Student: The target is bleomycin resistance protein, and the site is mostly loops, with a little strand alongside.

The target sequence is MSGWPRTDSRATTAKRYMFKAAIPVLHVSNSAAAEEFYCNRLGFRQEFAYRPFGGPDPCYMGLARDEAELHVSSFSGDGVAGGVVFLLVDDVDELHEELRRKGVPIDTGPIDQDWGNREMYVKDADGNSIRFFCPIGG

The starting binder is a nanobody: EVQLLESGGGEVQPGGSLRLSCAASGFTLSDYYMHWYRQAPGKQREWVSTIDTLGATYYAESVKGRFTISRDNAKNTLYLQMSSLRAEDTAVYYCARSRKYDVDDIVWGQGTLVTVKP

Predicted structure:
Amino acid sequence: MSGWPRTDSRATTAKRYMFKAAIPVLHVSNSAAAEEFYCNRLGFRQEFAYRPFGGPDPCYMGLARDEAELHVSSFSGDGVAGGVVFLLVDDVDELHEELRRKGVPIDTGPIDQDWGNREMYVKDADGNSIRFFCPIGG
Amino acid sequence: EVQLLESGGGEVQPGGSLRLSCAASGFTLSDYYMHWYRQAPGKQREWVSTIDTLGATYYAESVKGRFTISRDNAKNTLYLQMSSLRAEDTAVYYCARSRKYDVDDIVWGQGTLVTVKP
Repeated sequence: MSGWPRTDSRATTAKRYMFKAAIPVLHVSNSAAAEEFYCNRLGFRQEFAYRPFGGPDPCYMGLARDEAELHVSSFSGDGVAGGVVFLLVDDVDELHEELRRKGVPIDTGPIDQDWGNREMYVKDADGNSIRFFCPIGG
Repeated sequence: EVQLLESGGGEVQPGGSLRLSCAASGFTLSDYYMHWYRQAPGKQREWVSTIDTLGATYYAESVKGRFTISRDNAKNTLYLQMSSLRAEDTAVYYCARSRKYDVDDIVWGQGTLVTVKP
């Protein structure tokens, strides 16, 4: 289907790896609310949106910011509400300042966790938790 | 061999109710996304409602709360229960079949006319 991303790798004769990437898919109940949160607030760019039936939902969206990729879907059976994604970022405190300016409520942090990360969590309207982290002292 | 045959259309007063049926043959209805669309005179065909393979339902805002899509898998039949009908609901209603991510192979029925009198 033309609205879906395609990966077309021209294989060489060298090593071949079976797994190339993982893309989380989160369930959302309303695609317009998801666009507001992920694109306008969290700064994701919408790479595609697939709405096959002529209404605003169901919708499947591909989102990207820098090297991170995330999909959200309001189709039933795609993802589970209340999903969790960790996103490695360069600087959690710098991102915190950006998100505060954009009016994003912070669910948790920024906080130094005992396992060696500085972390900050936000939630979308469906309870999906987006968890930003970077190593302490990095 | 794949067919969709709509029935149940007719004339109705404002505020009235109708139940449309769509008998499917040549395939198992529950394996596909099933839809209702409608086309009023002089307008483009518009989406009304969808039921997916898991039984989840979706509605256009203009019909939400008034129309109910359903299916009977034993009878291989799709339904649209229409209530609180309005003049703007006057249209030819079409049953349609598609896959989840591929609308290029939609199968359409012939349509059934619903007229809501002024």

How do they meet?

Tutor: Every structure and binding verdict here is computed, not measured. Numbering is sequential along each chain, with no antibody scheme. The target's Phe53 is surrounded by the binder's Tyr33, His35, Trp47, Thr50 and Val103, and its backbone hydrogen-bonds to binder Tyr37. The binder's Lys100 and Tyr101 meet target Phe75 and Asp78, while CDR2 lies against target Ser76.

Student: With Y101I, is binding tightened or loosened?

Tutor: Greatly loosened, by the look of the prediction. Tyr101 in CDR3 rests against target Trp4, Tyr50 and Phe75, and hydrogen-bonds to Asp78 and, through its own backbone, Tyr50. The isoleucine design has no reliable pose, perhaps because both ring and hydroxyl are gone. The start remains our baseline, the best design so far.

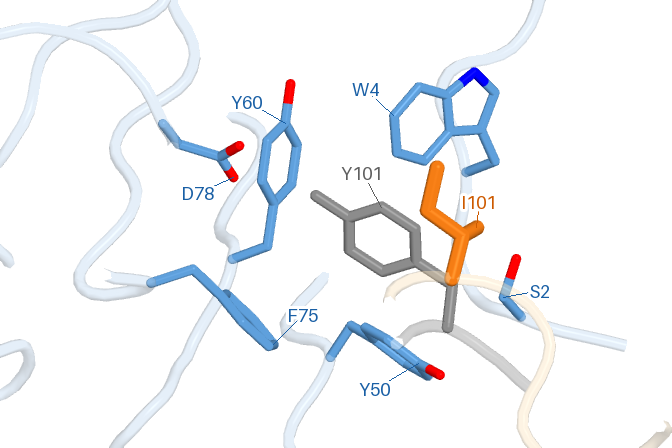
Y101I near target Trp4, Tyr50, Phe75 and Asp78, with the old side chain gray, the new one orange and target residues blue. Only one of the repeated predictions is pictured each time, with dashes for its possible hydrogen bonds; a bond that most other predictions lack is treated as absent in the text.

Student: Would the V103I design outcompete the baseline?

Tutor: Plausibly not; they are predicted to be evenly matched. Val103 in CDR3 touches target Pro52 and Phe53. Isoleucine keeps only Pro52, and binder Asp52 loses its hydrogen bond to target Ser76. The extra carbon seems to buy nothing, so valine stays.

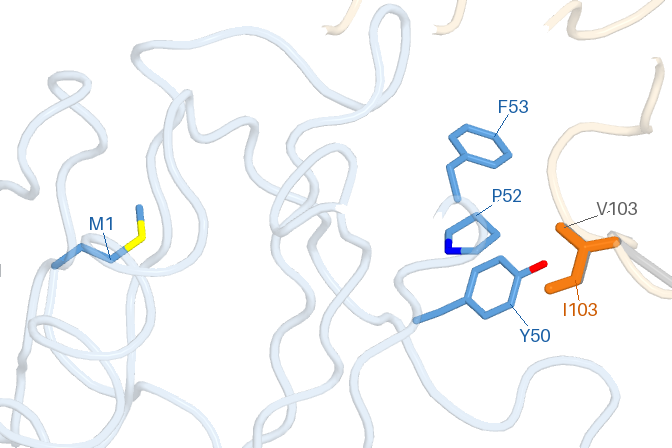
V103I beside target Pro52 and Phe53.

Student: Tell me whether D52K with Y58N affects binding.

Tutor: It seems to: predicted binding weakens sharply. In the baseline's CDR2, Asp52 hydrogen-bonds to target Ser76, while Tyr58 bonds to that serine's backbone and leans on target Pro58. With a charge reversed and a ring removed, the binder cannot be placed confidently. Either swap could be responsible.

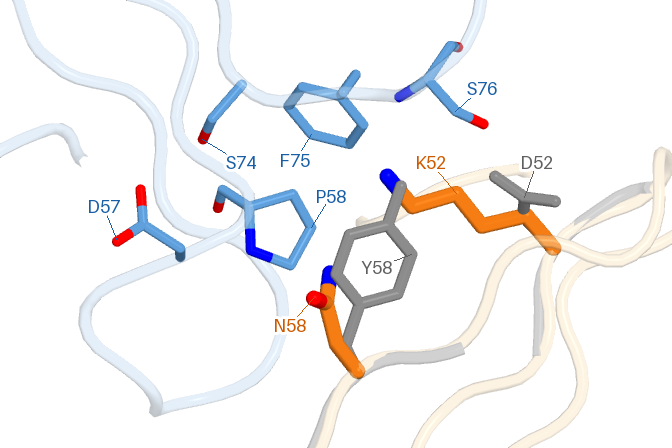
D52K and Y58N, laid onto the baseline's pose, near target Pro58 and Ser76.

Student: Would Y101V bind more weakly than the baseline, or more strongly?

Tutor: More weakly, the prediction suggests. Valine holds no stable contact with the target, and is probably too short to reach Phe75 and Asp78 there as tyrosine does.

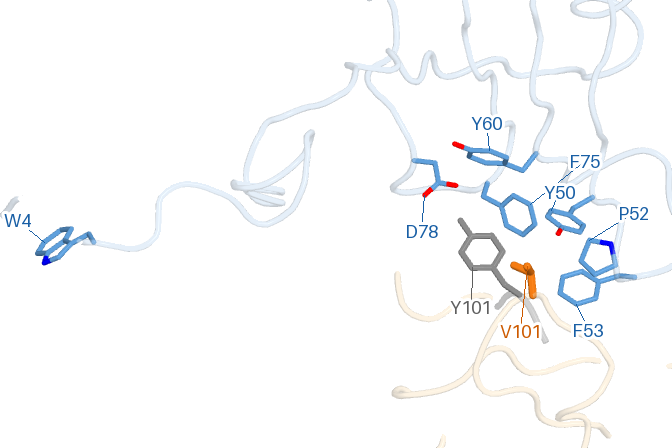
Y101V with target Tyr50, Phe75 and Asp78.

Student: Is complex formation favoured or disfavoured by D52I with Y101F?

Tutor: Strongly disfavoured in the model. The swaps remove the carboxylate that bonds to target Ser76 and the hydroxyl that bonds to target Asp78, and no convincing pose emerges. Losing those polar links may be the cause, though their effects cannot be separated.

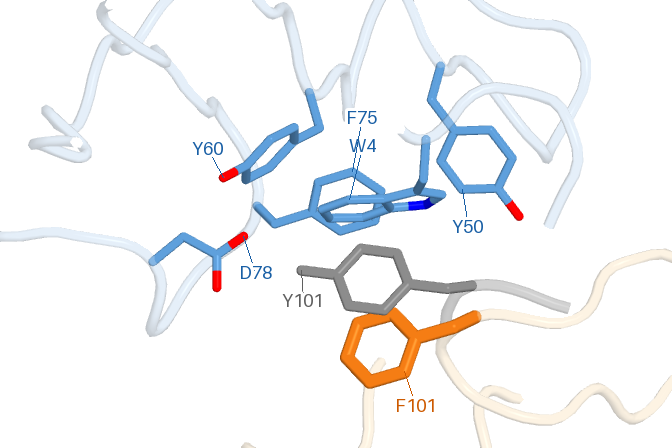
Y101F, laid onto the baseline's pose, near target Tyr50, Phe75 and Asp78.

Student: Should T50S with A56Y be considered a downgrade?

Tutor: Yes, a large predicted downgrade. In CDR2, Thr50 sits against target Phe53, and Ala56 only grazes target Ser76. The new design's placement is uncertain. Serine lacks a methyl that may help enclose the ring, and tyrosine may be too bulky for alanine's spot.

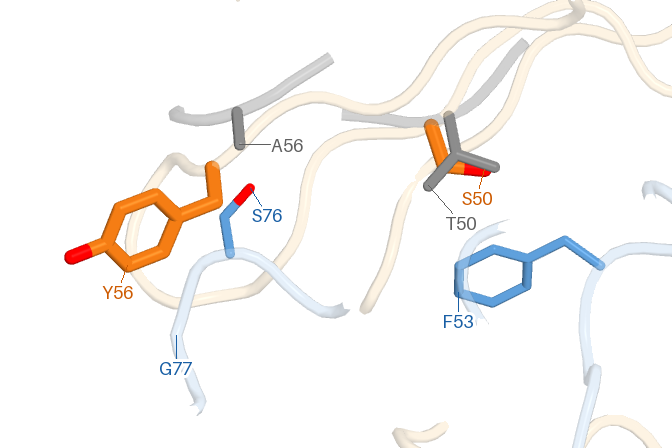
T50S and A56Y with target Phe53, Ser76 and Gly77.

Student: With D102E and D104E, is binding tightened or loosened?

Tutor: Tightened, going by the prediction. Both CDR3 side chains lengthen but keep their charge. Binder position 102 goes from brushing target Tyr50 to brushing Phe53, while 104 has no lasting contact either way. Binder Lys100 gains a hydrogen bond to the backbone of target Ser76 as binder Tyr58 loses its own. The loop may settle differently, but the contacts offer no clear explanation. Both swaps enter the baseline.

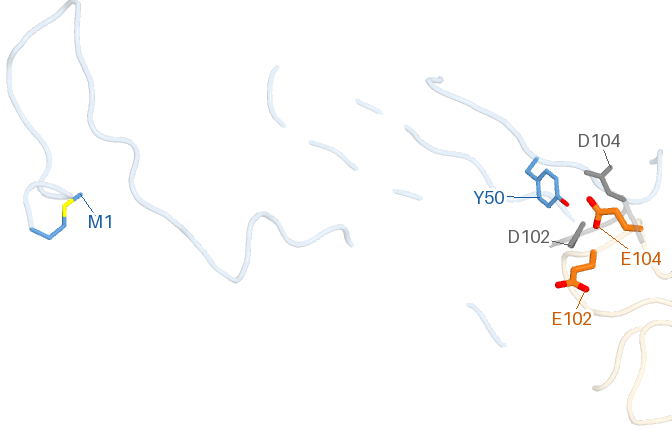
D102E and D104E with target Met1 and Tyr50.

Student: Would S98M with E102I outcompete this baseline?

Tutor: No, it is expected to lose badly. Ser98 and Glu102 in CDR3 only skim target Phe53, yet the design with greasier replacements has no dependable pose. Such light contacts do not explain the loss; a disturbed loop shape is one possibility.

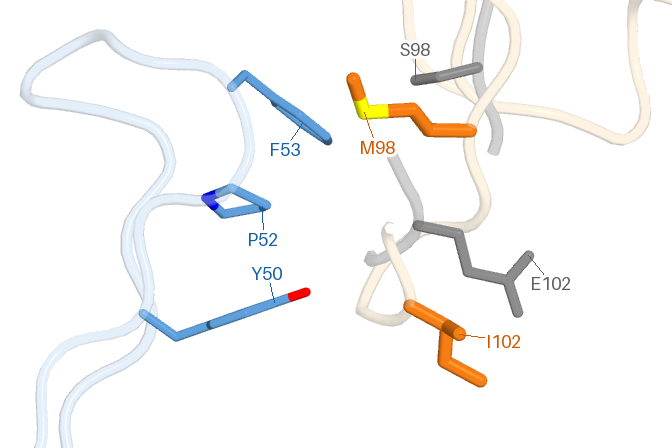
S98M and E102I near target Tyr50, Pro52 and Phe53.

Student: Tell me whether L29F with L54I affects binding.

Tutor: It seems to: modelled binding improves. Position 29 in CDR1 has no settled target contact before or after. In CDR2, Ile54 lies against target Ser76 as leucine does, and binder Tyr58 regains its bond to that serine's backbone. Either swap might adjust how the loops sit, and both are carried forward.

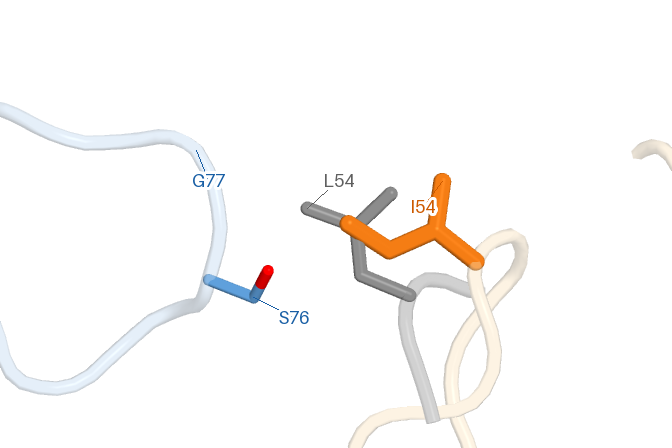
L54I beside target Ser76 and Gly77.

Student: Would Y33W bind more weakly or more strongly?

Tutor: More weakly, according to the model. Like tyrosine, tryptophan at this CDR1 position contacts target Phe53 and Phe75, but binder Thr50 loses touch with Phe53. The larger ring may upset the fit around that phenylalanine.

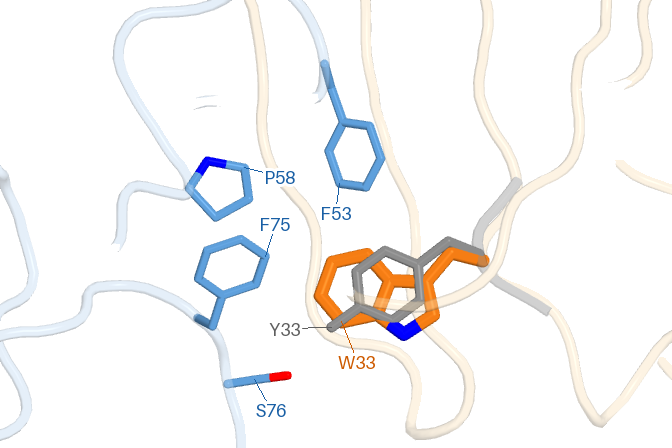
Y33W with target Phe53 and Phe75.

Student: Is complex formation favoured or disfavoured by Y33W with K100F?

Tutor: Heavily disfavoured, as computed. Lys100 in CDR3 lies along target Phe75, hydrogen-bonds to the Ser76 backbone and forms a salt bridge with Asp78. Phenylalanine's side chain can make neither polar link, which probably compounds the cost of Y33W. No trustworthy pose results.

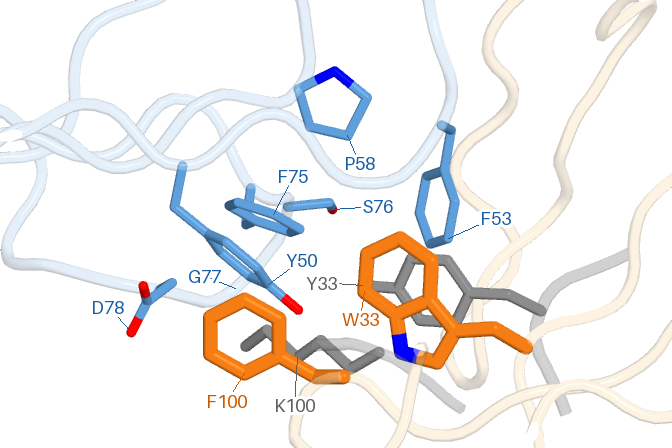
Y33W and K100F near target Phe53, Phe75, Ser76 and Asp78.

Student: Does E102S count as a downgrade from the baseline?

Tutor: No, a predicted upgrade. In this comparison glutamate and serine both just brush target Tyr50, so contacts do not account for it. A small, neutral, polar residue may suit CDR3 here. Ser102 joins the baseline.

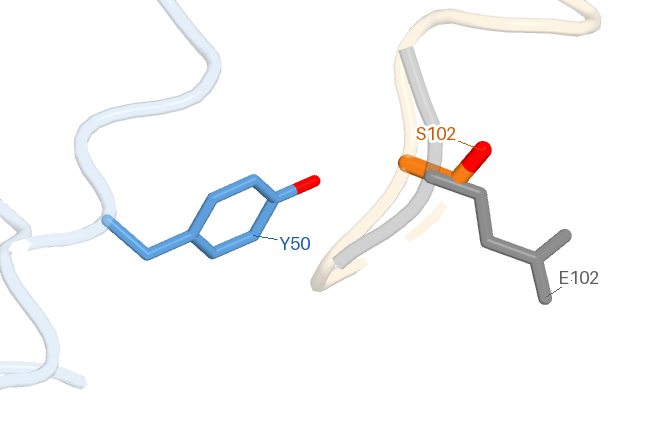
E102S beside target Tyr50.

Student: With H35W, is binding tightened or loosened?

Tutor: Much loosened, judging by the model. His35 in CDR1 helps cradle target Phe53, and with tryptophan the binder finds no reliable placement. The bigger ring probably takes space that the phenylalanine needs.

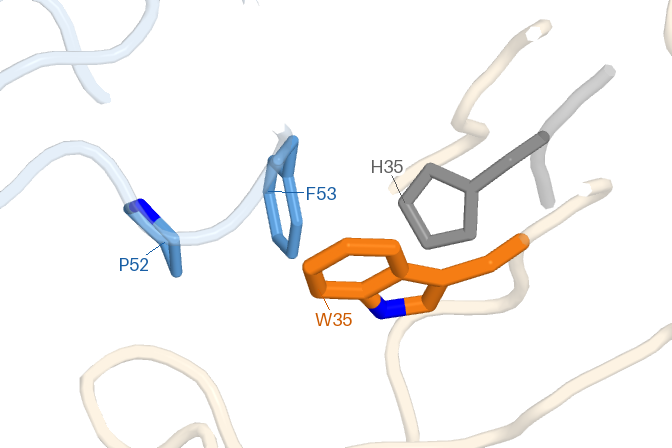
H35W near target Pro52 and Phe53.

Student: Would R99L with Y101F outcompete the baseline?

Tutor: No, it is predicted to lose. Position 99 in CDR3 grazes target Phe53 as either residue. Binder Phe101 keeps the backbone bond to target Tyr50 and rests against Tyr50 and Phe75, but loses the bond to Asp78. Binder Lys100 also lets go of the target's Ser76 backbone. The missing hydroxyl is a reasonable suspect, though R99L may contribute.

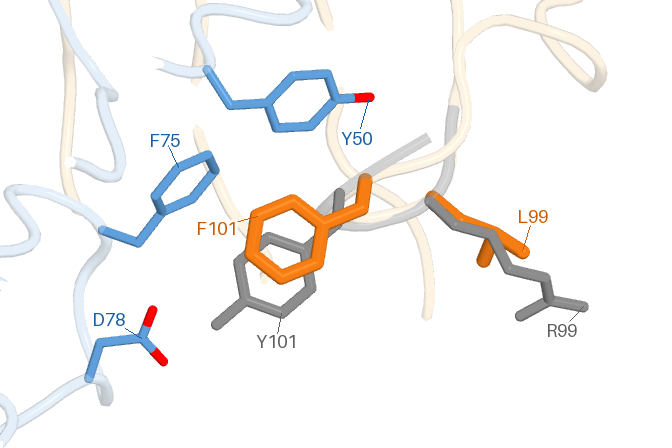
R99L and Y101F with target Tyr50, Phe75 and Asp78.

Student: Tell me whether R99L with Y101H affects binding.

Tutor: It seems to: computed binding weakens greatly. Binder His101 makes the same contacts as phenylalanine, and the same bonds to target Asp78 and Ser76 disappear. Since both designs share R99L, histidine looks like the poorer substitute. The contacts do not show why, but its smaller, more polar ring may suit the aromatic neighbours less well.

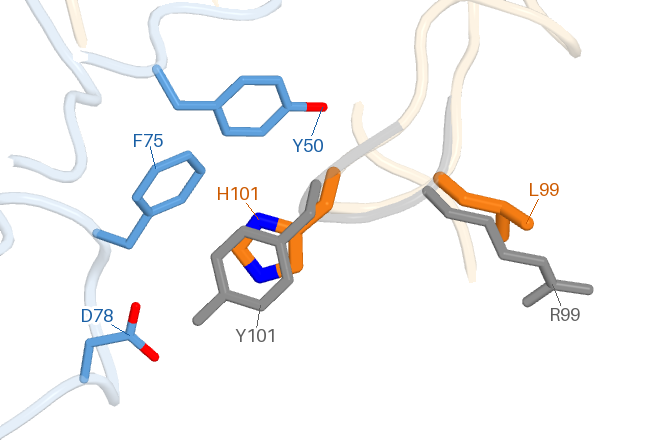
R99L and Y101H with target Tyr50, Phe75 and Asp78.

Student: Would Y58W bind more weakly than the baseline, or more strongly?

Tutor: More strongly, the prediction suggests. In this baseline, Tyr58 in CDR2 lies against target Asp57 and Pro58 and hydrogen-bonds to the backbones of Ser74 and Ser76. Tryptophan gives up those bonds but keeps the packing. Its broader ring may cover the proline well enough to outweigh the loss. Trp58 is kept.

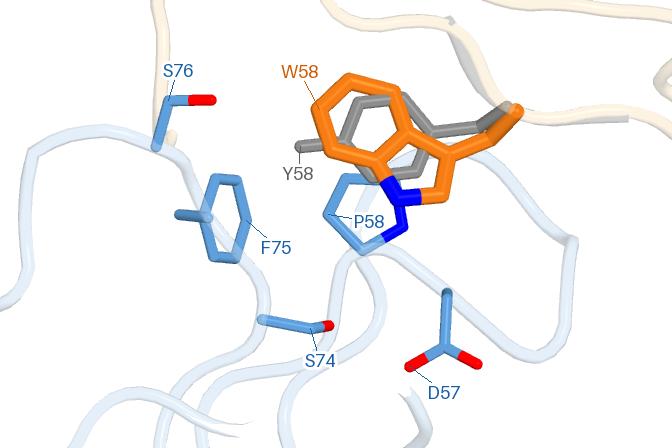
Y58W near target Asp57, Pro58, Ser74 and Ser76.

Student: Is complex formation favoured or disfavoured by Y101F with S102R?

Tutor: Strongly disfavoured in the prediction. Binder Phe101 still touches target Phe75, but the hydrogen bonds to Tyr50 and Asp78 are gone. Binder Arg102 loses serine's light touch on target Tyr50, and Lys100 loses its bond to the target's Ser76 backbone. CDR3 seems less well seated, and either swap may play a part.

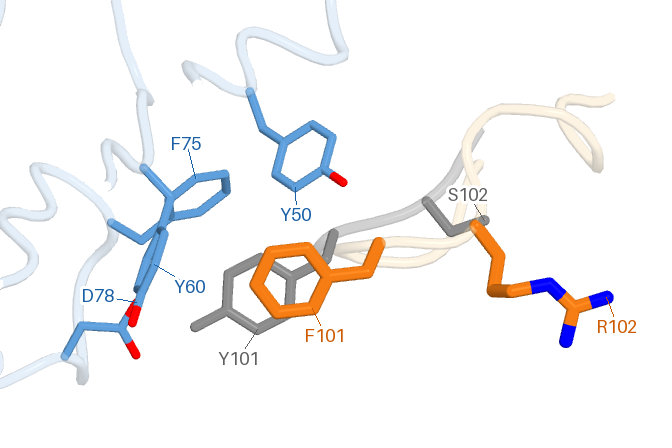
Y101F and S102R near target Tyr50, Phe75 and Asp78.

Student: Should we consider Y33R with K100E a downgrade?

Tutor: Yes, a severe one as modelled. Arginine removes the binder ring that meets target Phe53 and Phe75, while glutamate puts a negative charge where lysine pairs with target Asp78. Lost packing and repulsion are both plausible, but the pose is too uncertain to tell.

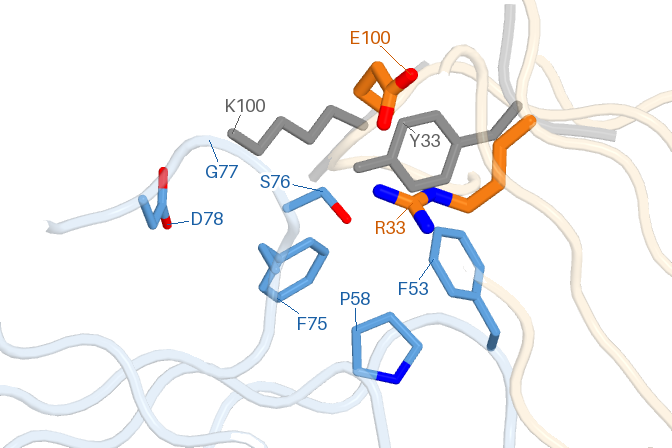
Y33R and K100E near target Phe53, Phe75 and Asp78.

Student: Which design ranks highest overall?

Tutor: The one carrying L29F, L54I, Y58W, D102S and D104E relative to the start. It is predicted to bind far better than the start, with a confidently modelled interface.

Its sequence is EVQLLESGGGEVQPGGSLRLSCAASGFTFSDYYMHWYRQAPGKQREWVSTIDTIGATWYAESVKGRFTISRDNAKNTLYLQMSSLRAEDTAVYYCARSRKYSVEDIVWGQGTLVTVKP

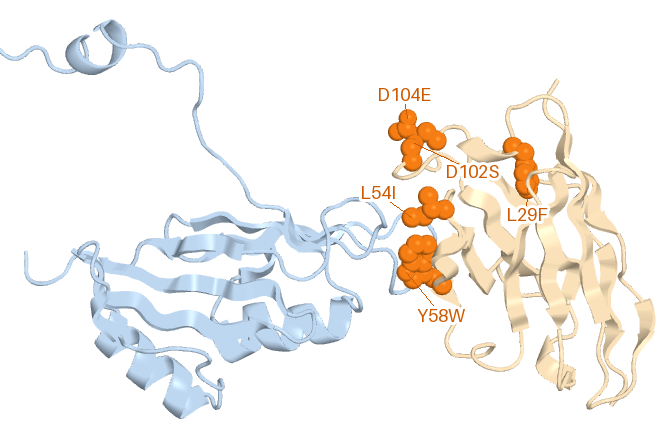
The whole final complex, with the target pale blue, the binder pale orange and side chains that differ from the start as orange spheres.

Student: So what does this target want from a binder?

Tutor: The predictions favour a close-fitting pocket for target Phe53, built from binder Tyr33, His35, Trp47, Thr50 and Val103, with Tyr37 bonding to the target's backbone. For target Phe75 and Asp78, they favour side chains that combine packing with a polar tip: the binder's positively charged Lys100 and its Tyr101, with both ring and hydroxyl.

In CDR2, they favour a broad aromatic at 58 against target Asp57 and Pro58, with Asp52 hydrogen-bonding to target Ser76 and an aliphatic residue at 54 beside it. At the interface's edge, small, polar serine suits binder position 102. The binder's Phe29, Ile54 and Glu104 arrive in paired swaps, so their individual value is unknown.

The predictions argue against tryptophan at binder positions 33 and 35, against replacing Tyr101, and against combinations that remove or reverse the charges of Asp52 or Lys100.